Recognition of an archaeal MoaD family protein by a helical minibinder

The target was a MoaD family protein from a Candidatus Bathyarchaeota archaeon, a member of a family of small, ubiquitin-like sulfur carriers.

Target sequence: MSVRVRVLLHANFRETVGKREIIEEINSNSTLRDILDKLAQKYGRDFKQIVDPGTGAISLEFLVSINGRIMRDANVKLNNDDVLILSIPVGGG

Starting binder, 67 residues: DDGMSPAEQRAVWRELWAIFRKIKAAGDRGDVAGLVKYFDELERYAREQRASSRFVRRALRAFYLAQ

The site spanned a sheet surface bearing target H10, L63, I85 and S87. Around it lay a helix with R14 and E15, loops containing L60 to F62 and N67 to R72, and the tail from I88 to G91. The binder met this surface with three helices. Each step applied one or more replacements to the parent sequence, meaning the best design up to that point, and was compared with it. All structures and outcomes described here came from computation, and none was checked by experiment.

1. With F39Y, in the binder's second helix, predicted binding was much weaker. The tyrosine touched the same target residues as the phenylalanine (H10, L63, I85 and S87), but its hydroxyl found no hydrogen-bond partner on the target. An enlarged ring with an unsatisfied polar tip probably fitted poorly against the sheet. The parent sequence was retained.

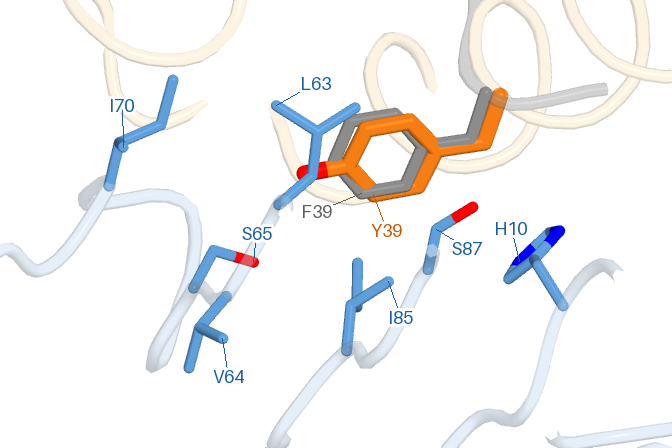
Binder F39Y near target H10, L63, I85 and S87, with the old side chain in gray, the new one in orange and target residues in blue. Dashes in these pictures mark polar contacts in a single prediction; only those that persist from model to model count as bonds in the text.

2. R29E, E43K and R47K together scored far below the parent sequence and were discarded. No reliable binding arrangement emerged. Binder R29 had only grazed target R69, whereas E43 and R47 had formed salt bridges with target R14 and E15, respectively. A lysine at 43 would face a like charge in R14, a plausible cause, although the three effects could not be separated.

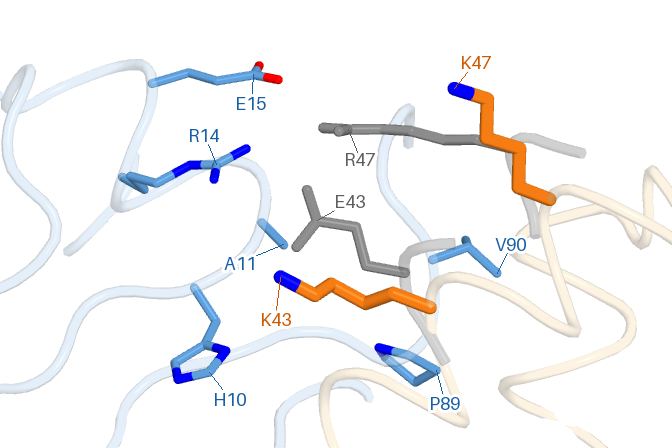
Binder E43K and R47K beside target A11, R14, E15 and V90.

3. The predicted effect of R29L, V36I and V56E was strongly negative, and none was kept. Binder L29 made no lasting contact, and I36 reached target L8. In the third helix, E56 exchanged the valine's packing on target P89 for contact with V90 and hydrogen bonds to the V90 and G91 backbone. Binder E43 meanwhile lost its packing on target A11 and V90, so the new bonds may have come at the expense of the existing fit.

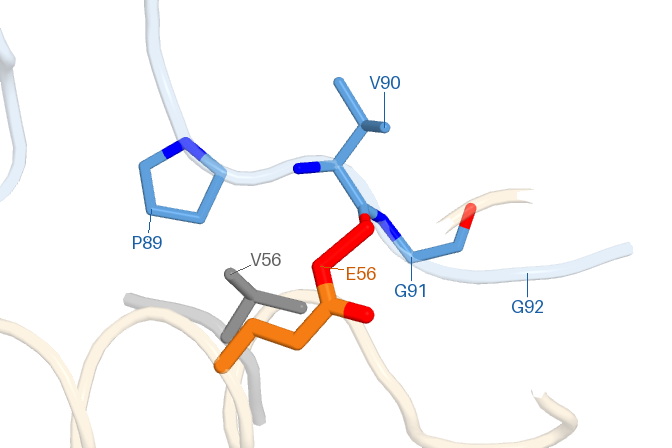
Binder V56E beside target P89, V90 and G91.

4. F39N made predicted binding stronger and entered the parent sequence. The asparagine gave up the ring's contacts with target L63 and I85, stayed against H10 and S87, and formed a hydrogen bond to S87. Binder L35 now reached target I85 while leaving I70. A compact amide apparently suited the histidine and serine well enough to outweigh the lost hydrophobic contact.

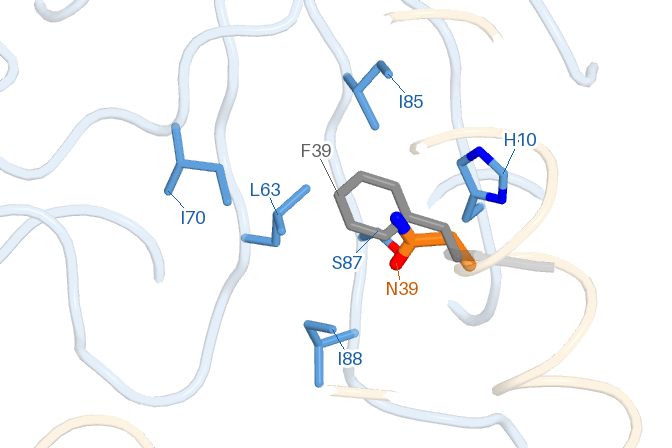
Binder F39N among target H10, L63, I85 and S87.

5. A46E, in the second helix, left predicted binding far weaker and was dropped. The alanine had rested on target V90; the glutamate added contact with P89 and a hydrogen bond to the V90 backbone. However, binder V56 moved from target V90 to P89, and binder R47 lost its salt bridge to target E15. A long, charged side chain may have been hard to accommodate beside this largely nonpolar tail.

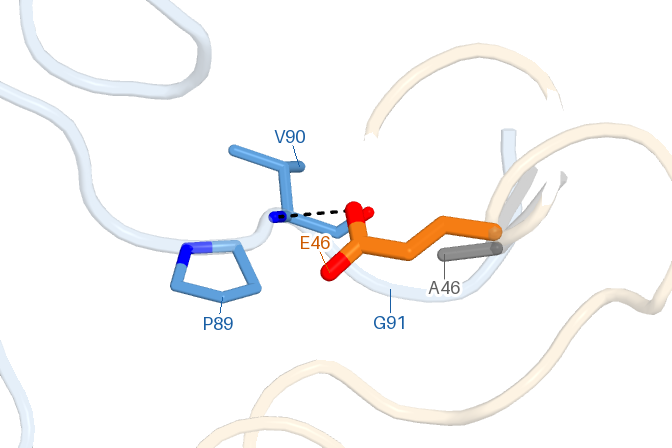
Binder A46E next to target P89, V90 and G91.

6. The combination of D31N, D40L and Y64H scored below the parent sequence, which stayed in place. Binder residue 31 merely brushed target G68 in either form. H64 kept the tyrosine's contact with target L60 and added hydrogen bonds to that residue's backbone and to target R72. L40 still touched target H10 but lacked the aspartate's hydrogen bond to it and salt bridge to R20. Those losses, along with the bridge from binder R47 to target E15, may have outweighed the gains.

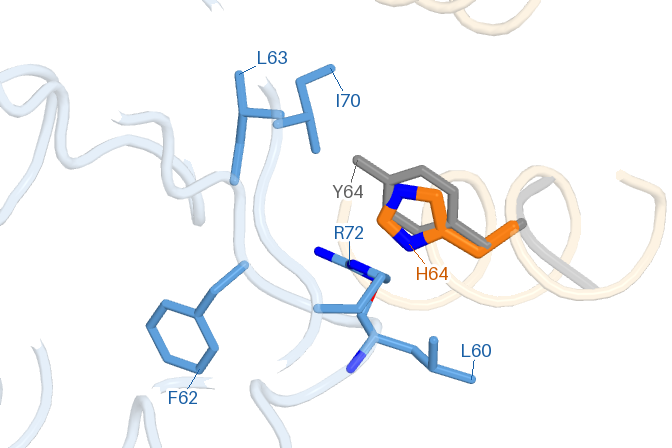
Binder Y64H near target L60, F62 and R72.

7. For E43L, the predicted effect was large and negative, so the glutamate remained. The leucine lay against target H10 and A11 but could reproduce neither the salt bridge to R14 nor the hydrogen bond to the A11 backbone. Binder A46 also lost contact with target V90. The carboxylate's polar interactions seemed to be worth more than relief from the like charge of nearby target E15.

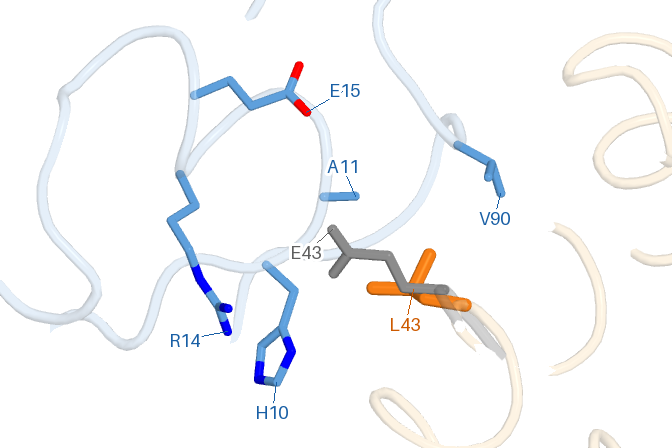
Binder E43L facing target H10, A11, R14 and E15.

8. G27S, in the first helix, scored above the parent sequence and was carried forward. The glycine had scarcely reached target G68, R69 and I70. The serine settled against I70 and hydrogen-bonded to its backbone, with no other contacts gained or lost. A short hydroxyl side chain probably bridged a small gap without crowding the loop.

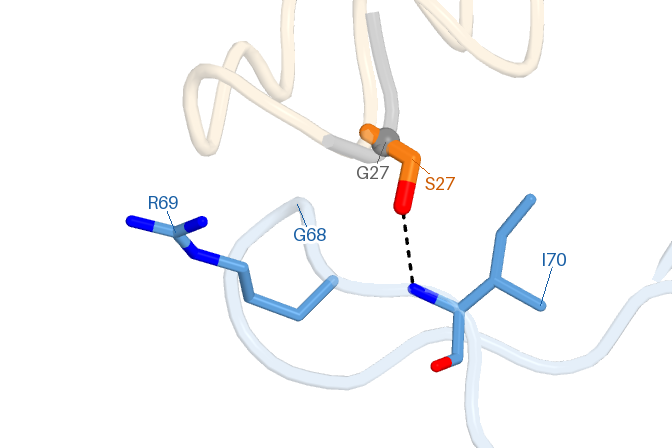
Binder G27S beside target G68, R69 and I70.

9. Predicted binding was much weaker with L35K, which was not adopted. The leucine, in the second helix, had lain against target G68 and I85, and with lysine the model found no dependable pose. The likely reason was the cost of taking a charged amine out of water and placing it on a nonpolar patch.

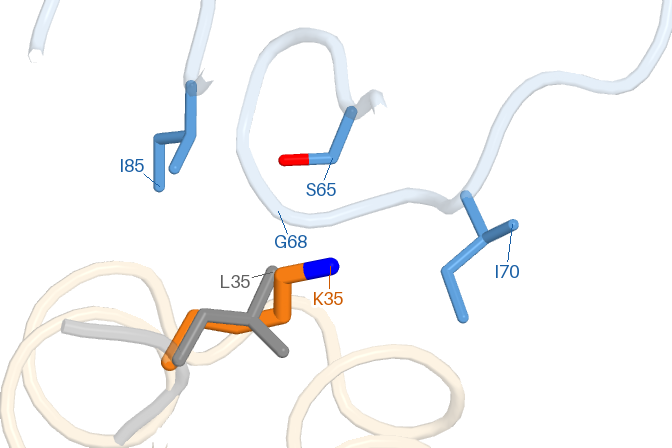
Binder L35K near target S65, G68, I70 and I85.

10. Y64N left predicted binding about the same, and the parent sequence kept its tyrosine. That third-helix residue had touched target L60 and R72 and hydrogen-bonded to the F62 backbone. The asparagine retained contact with target L60 and bonded to its backbone instead, while binder R61 gained contact with target E61. The aromatic ring thus appeared dispensable.

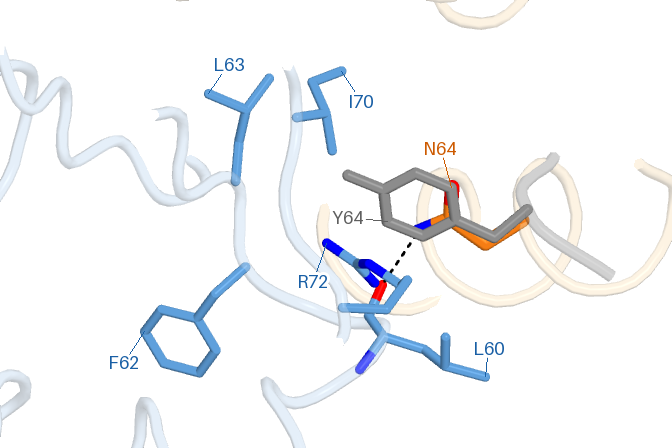
Binder Y64N alongside target L60, F62 and R72.

11. The predicted effect of I23V, in the first helix, was neutral, and it was not carried forward. Both side chains only skimmed target L63 and I70, so removing a methylene group presumably cost little. A backbone hydrogen bond between binder S53 and target V90 disappeared without an evident penalty.

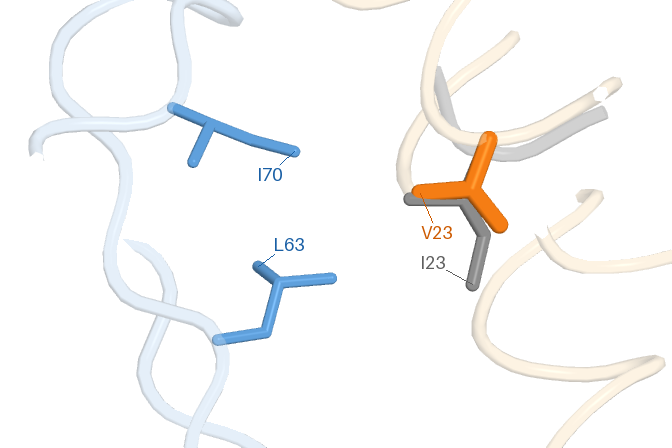
Binder I23V opposite target L63 and I70.

12. With L60K, Y64M and A66E, predicted binding was stronger, and all three joined the parent sequence. Binder K60 kept the leucine's contacts with target E61 and I88 and traded packing on F62 for hydrogen bonds to the backbone of target L60 and F62. Binder M64 touched only target L60, and residue 66 made no steady contact before or after. Binder R57 gained a hydrogen bond to target Q49, and the backbone of binder S53 switched partners from target V90 to G91. Lysine, with a hydrocarbon stem and an amine able to bond to carbonyls, plausibly suited this loop, but its contribution was not isolated.

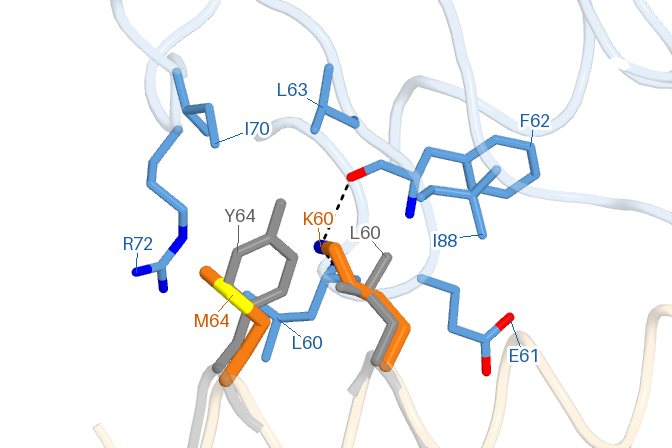
Binder L60K and Y64M beside target L60, E61, F62, R72 and I88.

13. R29H, N39E and S52A had a strongly negative predicted effect and were set aside. Binder residues 29 and 52 lost contacts that had been faint already. E39 still hydrogen-bonded to target S87 and touched H10, but now reached L63, while binder S53 let go of target P89 and G91. A charge beside target L63 may have been unfavorable, though the accompanying replacements left this uncertain.

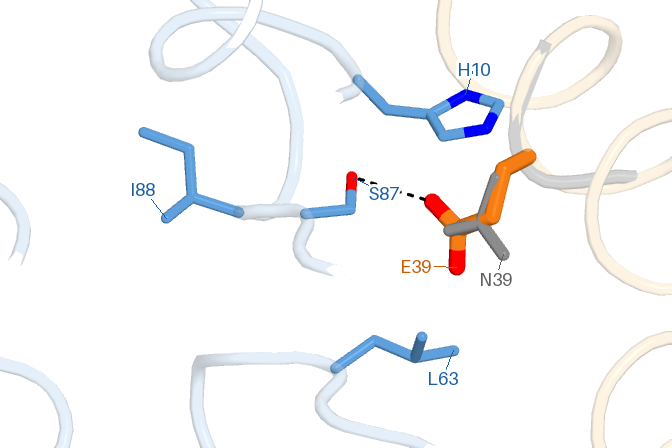
Binder N39E near target H10, L63 and S87.

14. I23W scored far below the parent sequence, and the isoleucine stayed. The tryptophan turned a glancing contact with target L63 into real packing, but binder N39 lost its packing on target S87, and binder S53 lost its hold on P89 and G91. Since the smaller valine had been tolerated, the bulky indole probably disturbed how the helices sat on the target.

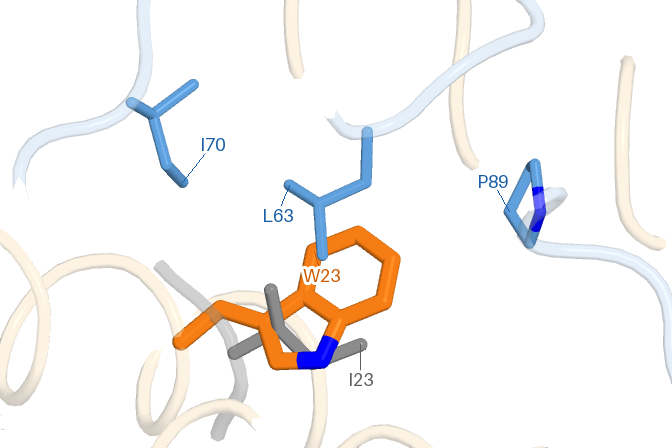
Binder I23W near target L63, I70 and P89.

15. E43R made predicted binding far weaker and was not retained. The binder shifted, and the arginine lay against target P89 and bonded to the I88 backbone, in place of the glutamate's links to A11 and R14. Binder N39 also came away from target H10 and S87. Repulsion from target R14 may have driven the movement, consistent with the poor results whenever position 43 lost its negative charge.

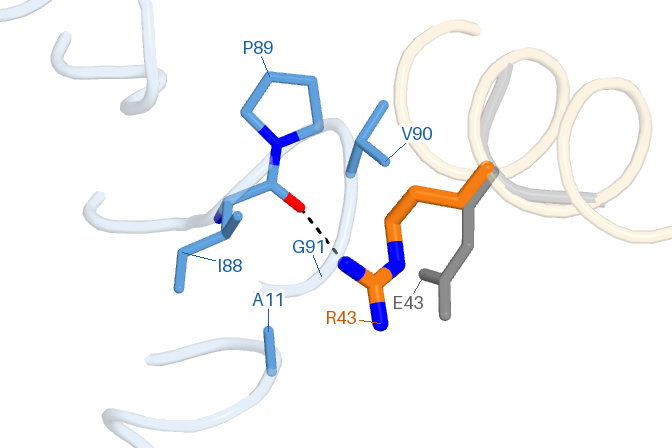
Binder E43R near target A11, I88, P89 and V90, with the earlier binder superimposed on the new pose.

16. Predicted binding fell sharply with R29Y, D31F and R57Q, leaving the parent sequence unchanged. The complex could not be modelled with confidence. Binder R29 and D31 had been marginal contacts, whereas R57 had lain against target E61 and F62, with a salt bridge to E61 and a hydrogen bond to Q49. Glutamine could not supply that charge, but the two new aromatic residues might also have contributed.

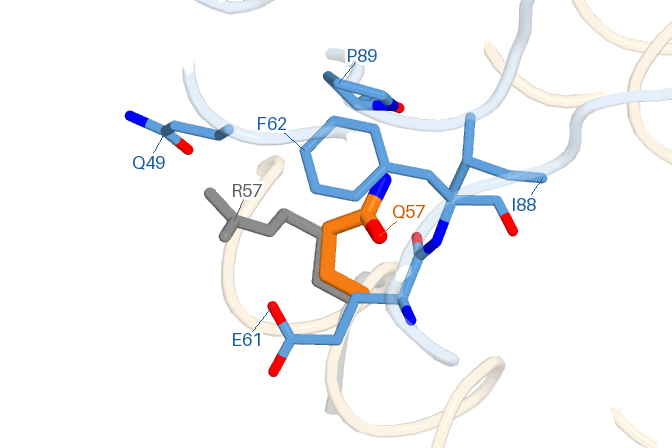
Binder R57Q near target Q49, E61 and F62, with the variant superimposed on the earlier design's pose.

17. N39F, which restored the starting residue, scored below the parent sequence, so the asparagine was kept. The ring spread across target H10, L63, I70, I85 and S87 but could not form the hydrogen bond to S87. Binder L35 lost target I85, and binder S53 lost P89 and G91. As in step 4, a compact polar group seemed to serve better than broader packing.

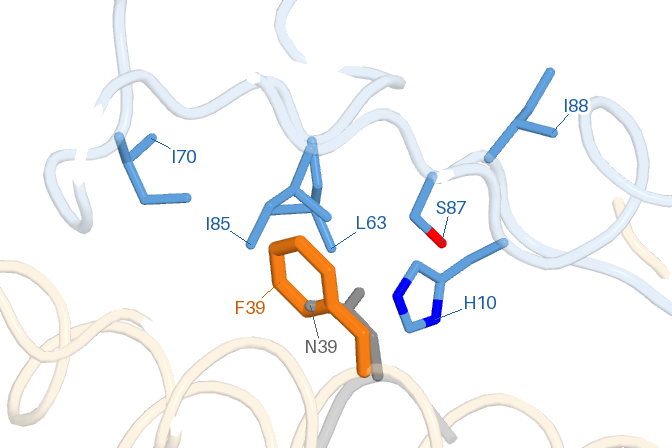
Binder N39F among target H10, L63, I70, I85 and S87.

18. The predicted effect of L35F was strongly negative, and it was discarded. The phenylalanine preserved the leucine's contacts with target G68 and I85 and added S65 and I70, while the more distant hydrogen bond from binder R57 to target Q49 vanished. The contacts did not clearly explain so large a penalty, though the rigid ring may have been too big.

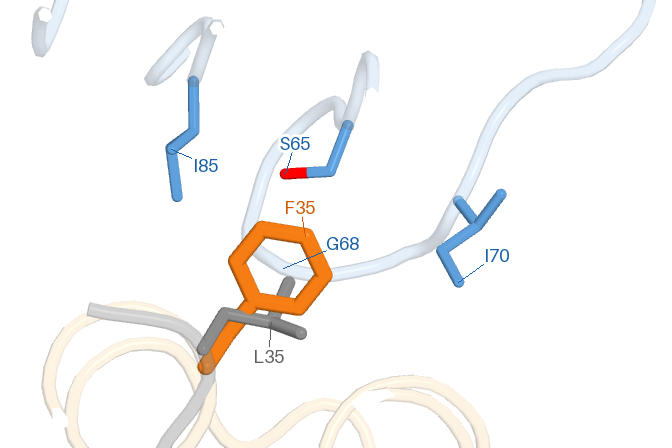
Binder L35F against target S65, G68, I70 and I85.

19. L35K, applied to the updated parent sequence, again gave much weaker predicted binding and was not kept. The leucine's packing on target G68 and I85 gave way to a complex with no trustworthy pose. The replacements adopted since step 9 had apparently made this patch no more hospitable to a charge.

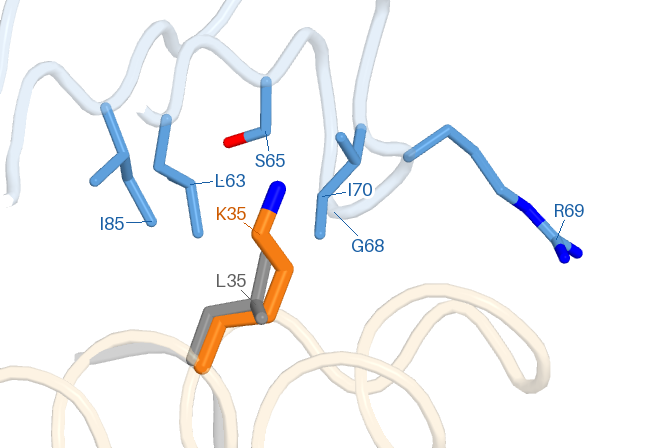
Binder L35K near target S65, G68, I70 and I85, with the variant superimposed on the earlier design's pose.

The best design overall was the one from step 12, carrying G27S, F39N, L60K, Y64M and A66E. It scored far above the starting binder, and its interface was predicted with confidence.

Final sequence: DDGMSPAEQRAVWRELWAIFRKIKAASDRGDVAGLVKYNDELERYAREQRASSRFVRRAKRAFMLEQ

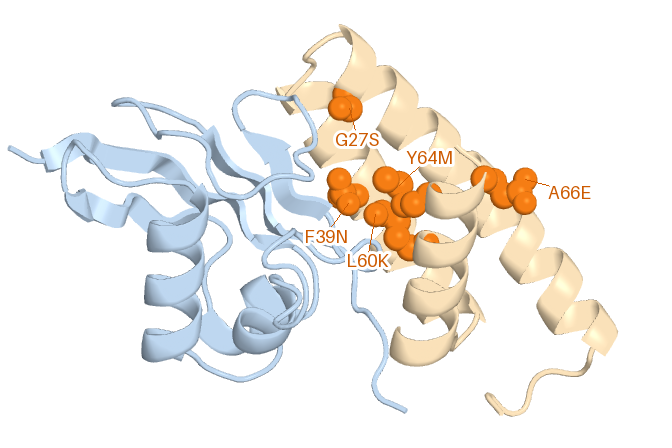
The final complex, with the target in pale blue, the binder in pale orange and side chains that differ from the start as orange spheres.

Against this target, the predictions favored side chains matched in size and polarity to each patch. The binder's second helix carried the clearest preferences: a medium-sized aliphatic leucine at 35 against target G68 and I85, a compact neutral asparagine at 39 bonding to target S87, and a glutamate at 43 engaging target R14 and the A11 backbone. A small residue suited position 46 beside target V90, and serine at 27 suited the backbone of target I70.

With less certainty, because they were changed only in combination, the predictions favored binder D40 for target H10 and R20, binder R47 for target E15, binder R57 for target Q49 and E61, and binder K60 for the backbone of target L60 and F62. Position 64 did not need a ring, and position 23 accepted either isoleucine or valine. The replacements to avoid were aromatic residues at 23, 35 and 39, lysine at 35, glutamate at 46, and leucine or a positive charge at 43. Added packing or hydrogen bonding was often unfavorable in the predictions when established contacts elsewhere were lost with it.